Engineer: This site on antibiotic biosynthesis monooxygenase mixes greasy side chains with charges of both signs, so a binder has to cover the former while finding partners for the latter. I have an 84-residue helical minibinder to start from.

The target is: MTRDASYYTILVEFDLKPGCRTAFMPLMLENARSSLSDEPGCLVFDVLSRADDEERVVLYEVYRDKSAFDAHLRAPHFLSFDAAIGDYVAAKRVIELSMESPPSAVTM

The starting binder is: PLSPEERRELVRFVEEVGPEIRALLERLEARIPDEYDVMRLRAALEAMEDAYEMFRAGDPEGDRKLAAHVRHVDKLAREAARLE

Co-folded model of the target and the binder:
């Protein structure tokens, strides 16, 4: 069996609508928790805010492979999250990344 | 619970609007298959189609689940249409 080391890695940026952080963040944190708890292929799901603007939320996500990311997109907790947050988000960007070094968080 | 009219509107969406959304999805996949909004729409559309099978089978939660999926697919399709 050939080992596949092609992690699927993304950076997600949300610009929240003014005043929506209080409603958005609990949903985001539950989605992150459920992703790590319920998805064997979700290896990292870090939720951050910009230090200079807490209404700009950043996610760093690592999945075992693209198939694991496909499974994430079909998960009930993700579908519920995605449906619930639309009114809180002014803009969203998803940036696919290439893992250039051994993933230190996955080995922990 | 949904009224008979509301249930008919869900069926109409899946059977009449759903194929249009799938056509949009297939056009986008031919050009930008790995785009996040495209992959996300496919996942949501498949979830709606699965919910529709359960709805037609008479699942006690079917009305509510299908309604939620229809609403979400409609929104995601509008977002994805901006990529065309």
């Amino acid at each position: 069996m050939t080992r596949d080391a092609s992690y699927y890695t993304i950076l997600v940026e949300f610009d929240l609508k003014p005043g929506c952080r209080t409603a958005f963040m609990p949903l985001m944190l539950e989605n992150a928790r459920s992703s790590l708890s319920d998805e064997p292929g979700c290896l990292v799901f870090d939720v951050l805010s910009r230090a200079d603007d807490e209404e700009r939320v950043v996610l760093y996500e690592v999945y075992r492979d693209k198939s694991a990311f496909d499974a994430h997109l079909r998960a009930p907790h993700f579908l519920s999250f995605d449906a619930a947050i639309g009114d809180y988000v002014a803009a969203k960007r998803v940036i696919e990344l290439s893992m250039e070094s051994p993933p230190s968080a996955v080995t922990m | 619970p949904l009224s008979p009219e509301e249930r008919r509107e869900l069926v109409r969406f899946v059977e009449e609007v759903g194929p249009e959304i799938r056509a949009l999805l297939e056009r986008l996949e031919a050009r930008i298959p790995d785009e996040y909004d495209v992959m996300r729409l496919r996942a949501a559309l498949e979830a709606m189609e699965d919910a529709y099978e359960m709805f037609r089978a008479g699942d006690p939660e079917g009305d509510r689940k299908l309604a939620a999926h229809v609403r979400h697919v409609d929104k995601l399709a509008r977002e994805a249409a901006r990529l065309e």

How do they meet?

Analyst: Every structure and binding outcome here is computed, and none is measured. On the binder's second helix, Tyr36 lies against the target's Phe69, Lys92 and Val94, Met39 against Phe69, and Ala43 against Leu73 and Arg74. The binder's Asp34, Arg40 and Glu46 form salt bridges with the target's Lys66, Asp82 and Arg74, respectively. From the third helix, binder His72 hydrogen-bonds to target Asp82.

Engineer: Any binding benefit from R40Y?

Analyst: None. It's predicted to be a large liability. Binder Arg40 pairs with target Asp82, despite sitting near the target's positive Lys92. With tyrosine, no reliable bound arrangement emerges. I infer that the salt bridge is worth more than relief from that repulsion.

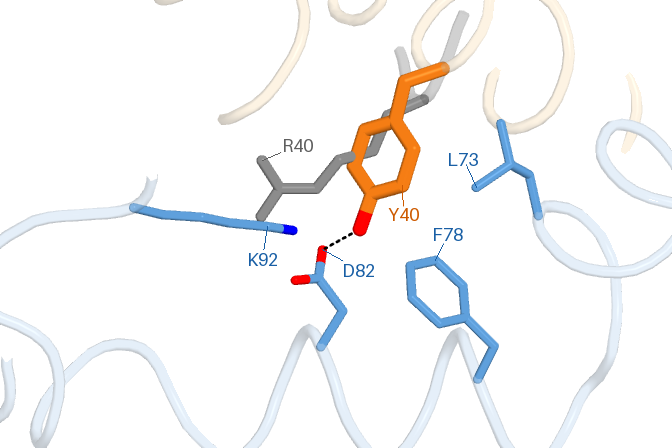
R40Y, with the old side chain gray, the new one orange, and target Leu73, Phe78, Asp82 and Lys92 blue. Each close-up shows one of several predicted models, with close polar atoms joined by dashes; a bond that most other predictions lack is treated as absent in the text.

Engineer: So if I introduce Y36L, does binding go down?

Analyst: Yes, predicted binding drops sharply. The binder's Tyr36 ring spans target Phe69 on a helix and Lys92 and Val94 on a strand. The leucine design has no dependable placement. Leucine is hydrophobic too, but probably lacks the reach and flat face to cover that patch.

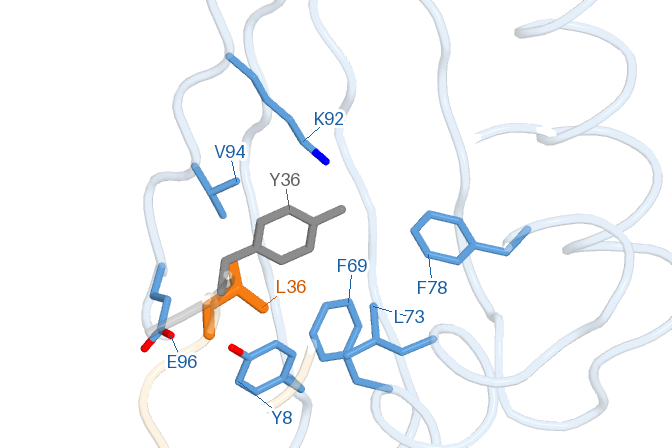
Y36L near target Phe69, Lys92 and Val94.

Engineer: Would H69E hurt how this binder sticks to the target?

Analyst: Yes, it's predicted to hurt. His69, on the binder's third helix, only grazes target Leu79. With glutamate the docking becomes uncertain, perhaps because a charge gives up water beside leucine and gets no partner in return.

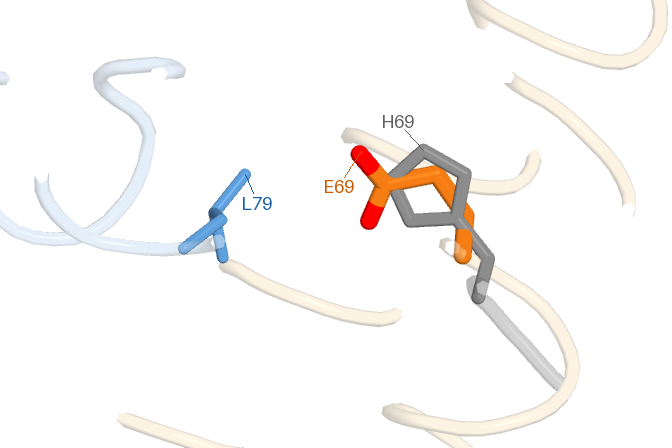
H69E beside target Leu79.

Engineer: Does binding gain anything from E46Y?

Analyst: No, it's a major predicted loss. Binder Glu46 forms a salt bridge with target Arg74. Tyrosine can stack against arginine in principle, but this design settles into no convincing complex, which suggests that the charge pairing matters.

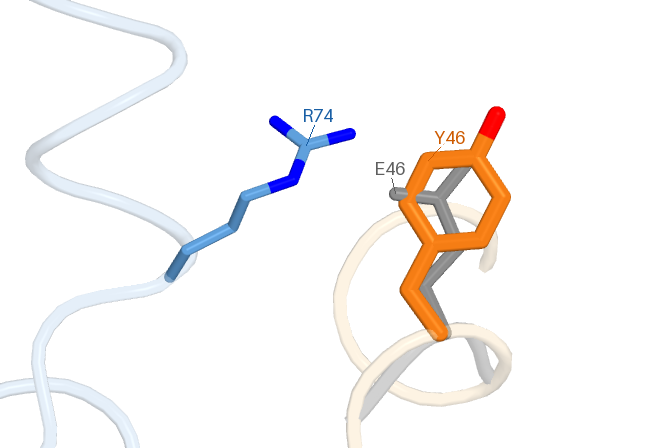
E46Y laid onto the earlier design's pose, beside target Arg74.

Engineer: If I introduce Y36M and A43H together, does binding go down?

Analyst: Yes, it's expected to fall steeply. Methionine removes the binder's ring from target Phe69, Lys92 and Val94, while histidine adds bulk where alanine meets target Leu73 and Arg74. The new contacts are uncertain, and either lost coverage or crowding could be responsible.

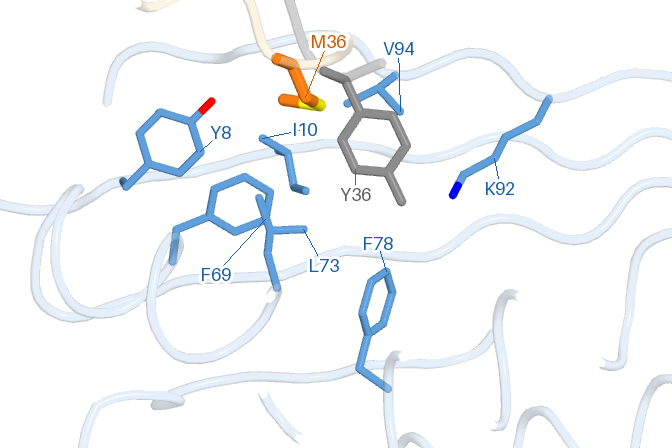
Y36M near target Phe69, Lys92 and Val94.

Engineer: Would M39F with K75L hurt?

Analyst: Yes, badly, according to the prediction. Binder Met39 rests on target Phe69, and Lys75, on the binder's third helix, just brushes target Gly86. The edited binder has no clear position on the target. A rigid ring may fit poorly where flexible methionine sits, but I can't separate that from losing the lysine.

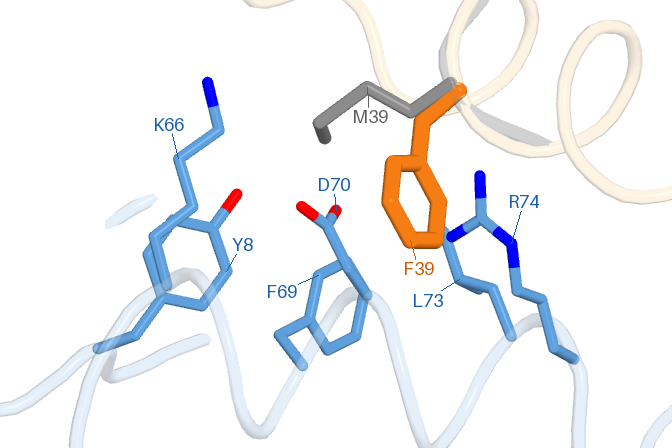
M39F laid onto the earlier design's pose, near target Lys66, Phe69 and Leu73.

Engineer: Any benefit from H72V?

Analyst: None, and the computed penalty is large. Binder His72 sits against target Asp82 and Ala83 and hydrogen-bonds to the aspartate. Valine's short, nonpolar side chain cannot make that bond and is less suited to a helix. Either could explain why no trustworthy complex appears.

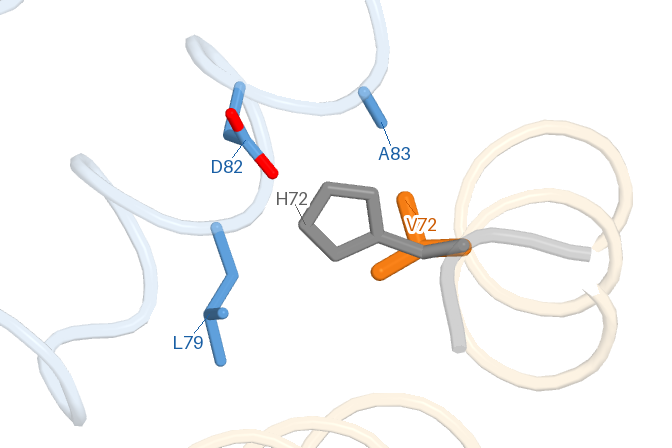
H72V near target Leu79, Asp82 and Ala83.

Engineer: With M39W and R40N, does binding go down?

Analyst: Yes, modelled binding drops a long way. Tryptophan puts a much larger group where binder Met39 meets target Phe69, and asparagine cannot reproduce Arg40's salt bridge to target Asp82. The docking is unresolved, and either edit could be the cause.

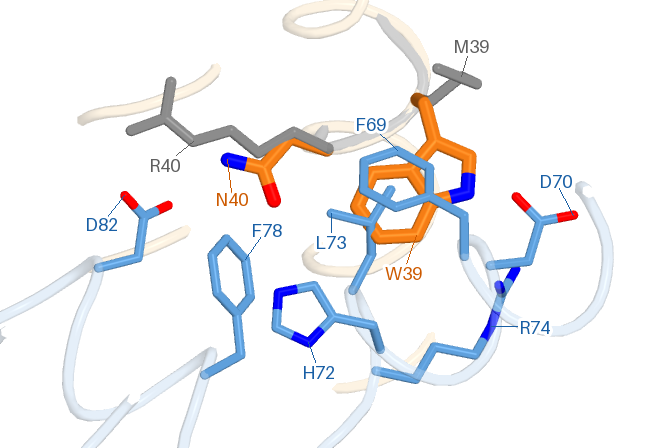
M39W and R40N laid onto the earlier design's pose, near target Phe69, Leu73 and Asp82.

Engineer: Would A43D weaken the binder's hold?

Analyst: Yes, it's predicted to weaken it greatly. Binder Ala43 tucks against target Leu73 and Arg74. Aspartate might look like a partner for that arginine, yet no credible pose results. The spot is probably too tight, and too close to leucine, for a carboxylate.

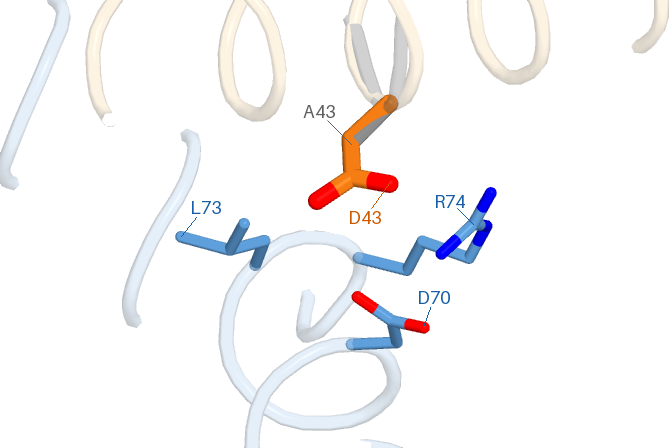
A43D laid onto the earlier design's pose, near target Asp70, Leu73 and Arg74.

Engineer: Any binding benefit from H72Q plus K75F?

Analyst: None. The pair is a serious predicted liability. It replaces the binder's histidine against target Asp82 and Ala83, along with the lysine skimming target Gly86, and leaves the interface undefined. Glutamine can hydrogen-bond but may not pack as a ring does, though the phenylalanine could also be at fault.

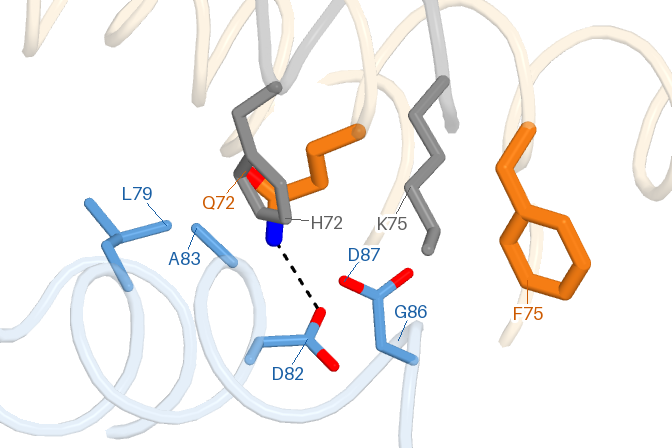
H72Q and K75F near target Asp82, Ala83 and Gly86.

Engineer: So if I introduce E35D, does binding go down?

Analyst: No, predicted binding goes up substantially, making this the best design so far, and E35D carries forward. Binder position 35 lies in the loop just before the second helix. Neither glutamate nor aspartate keeps a contact with the target, so the contacts don't explain the gain. Aspartate often caps the start of a helix and might steady the one carrying binder Tyr36 and Arg40, but that is conjecture.

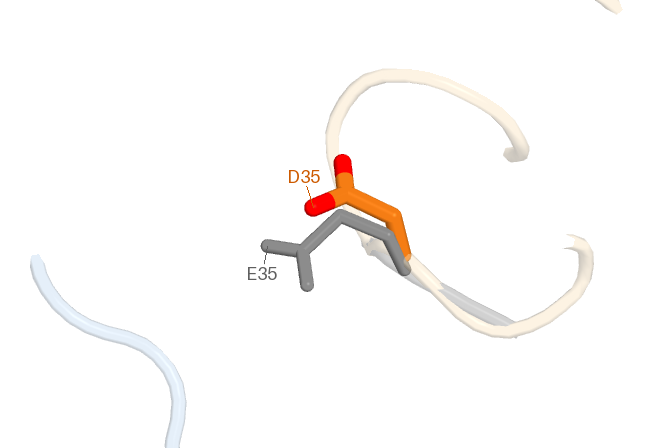
E35D, with no target residue close enough to be drawn.

Engineer: On that background, would E46F with L76I hurt?

Analyst: Yes, it's expected to hurt severely. Binder Glu46 both lies against target Arg74 and pairs with its charge, while binder Leu76 scarcely reaches target Asp82. The new design can't be placed reliably. Losing the salt bridge is a plausible cause, as with E46Y, though isoleucine may contribute.

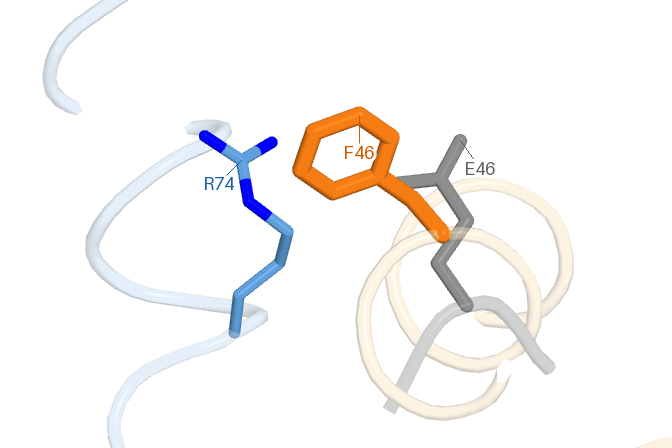
E46F beside target Arg74.

Engineer: Any benefit from R40N alone?

Analyst: None. Predicted binding is far weaker, with no well-defined complex. Asparagine is polar, but it is neutral and much shorter than arginine. This again suggests that binder position 40 needs length and positive charge to engage target Asp82.

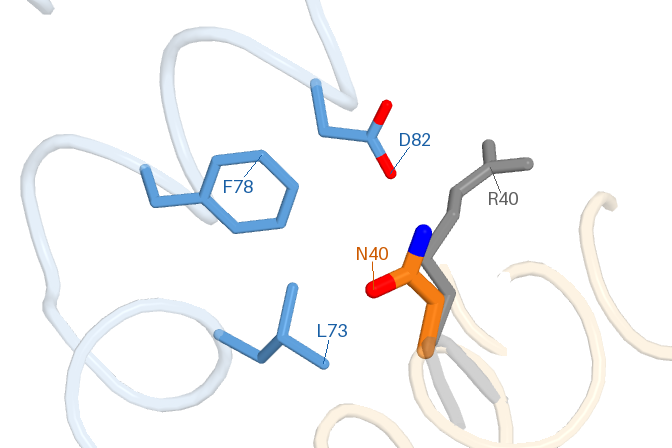
R40N laid onto the earlier design's pose, near target Leu73, Phe78 and Asp82.

Engineer: If I combine M39Q and R40E, does binding drop?

Analyst: Yes, the computed drop is steep. Glutamine puts a polar group where binder Met39 now leans on target Lys66 and Phe69. Glutamate could suit target Lys92, but would face a like charge in target Asp82. With the pose uncertain and two edits together, that repulsion is only a likely contributor.

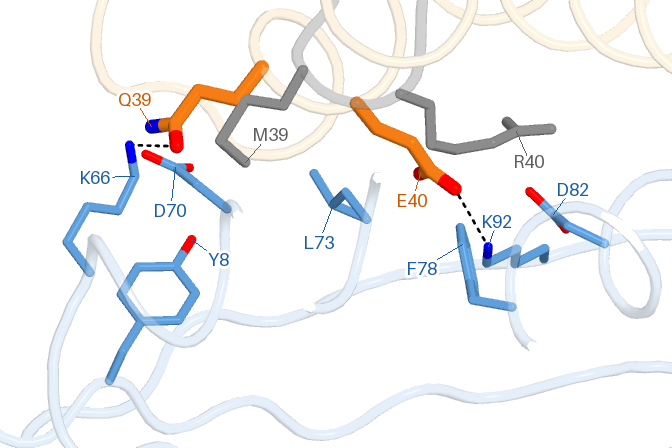
R40E and M39Q near target Lys66, Asp82 and Lys92.

Engineer: Would H69L hurt how it sticks?

Analyst: No, it's predicted to help, actually. Where the binder's histidine only grazes target Leu79, leucine packs against it. Given the loss with glutamate here, I infer that this spot prefers a hydrophobic partner. H69L joins E35D in the best design so far.

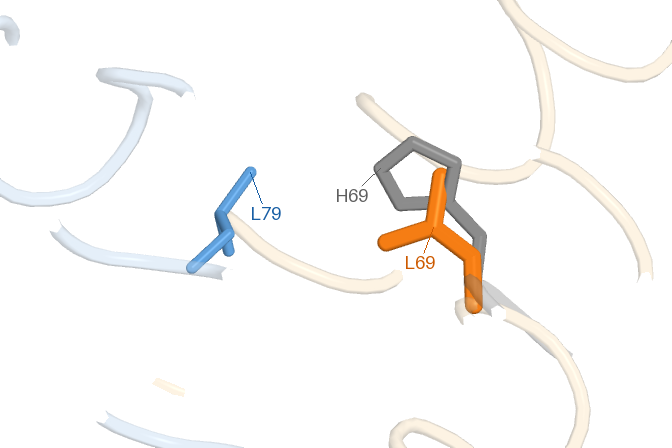
H69L beside target Leu79.

Engineer: Any binding benefit from V14F with A43G?

Analyst: Yes, a predicted benefit, and both edits carry forward. Position 14, on the binder's first helix, has no lasting target contact before or after. Binder Gly43 touches target Leu73 and Arg74 more lightly than alanine does. Elsewhere, binder Arg40 gains packing against target Asp82, while binder Asp50 loses a salt bridge to target Arg74. Glycine may let the helix settle differently, or phenylalanine may adjust the binder's own packing, but neither can be credited alone.

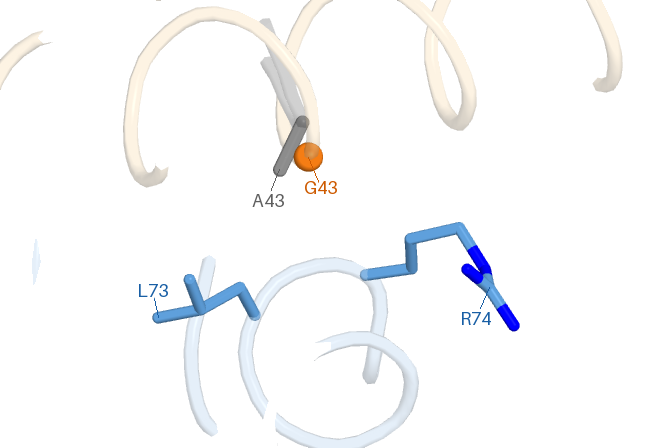
A43G near target Leu73 and Arg74.

Engineer: So if I add A47Y and H72W, does binding go down?

Analyst: Yes, it's predicted to drop. Binder Ala47 hardly meets target Arg74 and Leu79, whereas tyrosine rests on target Pro76 and Leu79. Binder Trp72 covers target Leu79, Asp82 and Ala83, but hydrogen-bonds to the Leu79 backbone in place of Asp82. Binder Arg40 also gains contact with target Phe78, and binder Lys75 gains packing and a salt bridge with target Asp82. All that added contact doesn't explain a loss. Possibly the histidine's hydrogen bond is worth more, or the larger rings strain the fit.

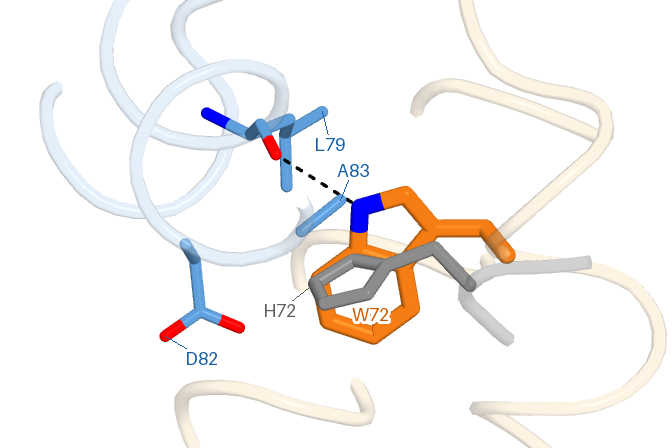
H72W near target Leu79, Asp82 and Ala83.

Engineer: Would R40T with E46D hurt?

Analyst: Yes, modelled binding weakens. Binder Thr40 lies against target Phe78 with no bridge to Asp82. Binder Asp46 still touches target Arg74 but loses its salt bridge, so the same charge on a shorter side chain seems insufficient. Binder Tyr36 gives up packing on target Phe69 and a hydrogen bond to target Lys92, and picks up target Val12 and Phe14. Binder Asp34 also comes near the like-charged target Glu96. The two bridges may hold the helix in register, though the edits' shares are unknown.

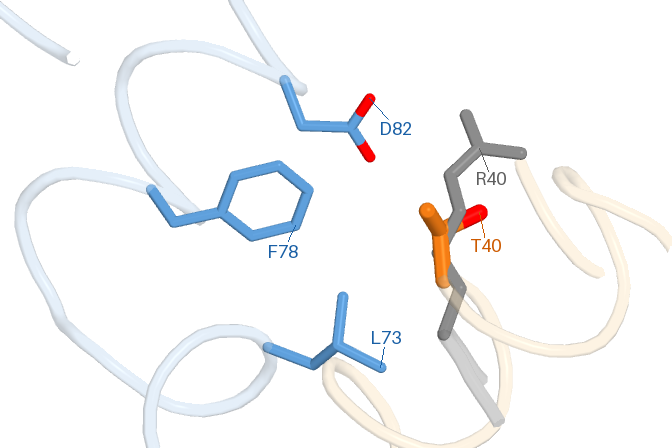
R40T near target Leu73, Phe78 and Asp82.

Engineer: Which design comes out best overall?

Analyst: The one carrying V14F, E35D, A43G and H69L. It is predicted to bind far better than the start, and its interface is modelled with confidence.

Its sequence is: PLSPEERRELVRFFEEVGPEIRALLERLEARIPDDYDVMRLRGALEAMEDAYEMFRAGDPEGDRKLAALVRHVDKLAREAARLE

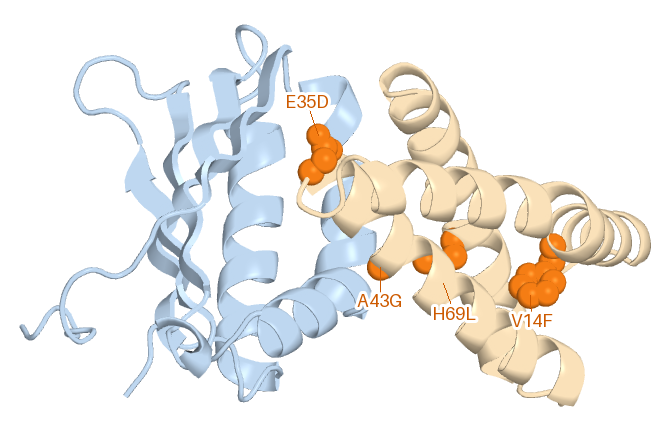
The final complex, with the target pale blue, the binder pale orange and the side chains that differ from the start as orange spheres.

Engineer: What does this target want from a binder?

Analyst: The predictions favor an interface carried by five binder positions. On the second helix, Tyr36 supplies a ring across target Phe69, Lys92 and Val94, plus a hydrogen bond to Lys92. Binder Arg40 offers a long positive side chain to target Asp82, and binder Glu46 a negative one long enough to pair with target Arg74. On the binder's third helix, Leu69 gives target Leu79 a hydrophobic partner, and His72 provides a compact ring that packs against target Asp82 and Ala83 and hydrogen-bonds to the aspartate.

They also favor aspartate at binder position 35, and Gly43 together with Phe14, though these touch the target little or not at all. They argue against giving up either salt bridge, swapping the rings at binder positions 36 or 72 for aliphatic side chains, or putting an acid at 43 or 69. Replacing binder Met39 or adding bulk at 43, 47 or 72 also looks risky, although that evidence comes only from paired edits.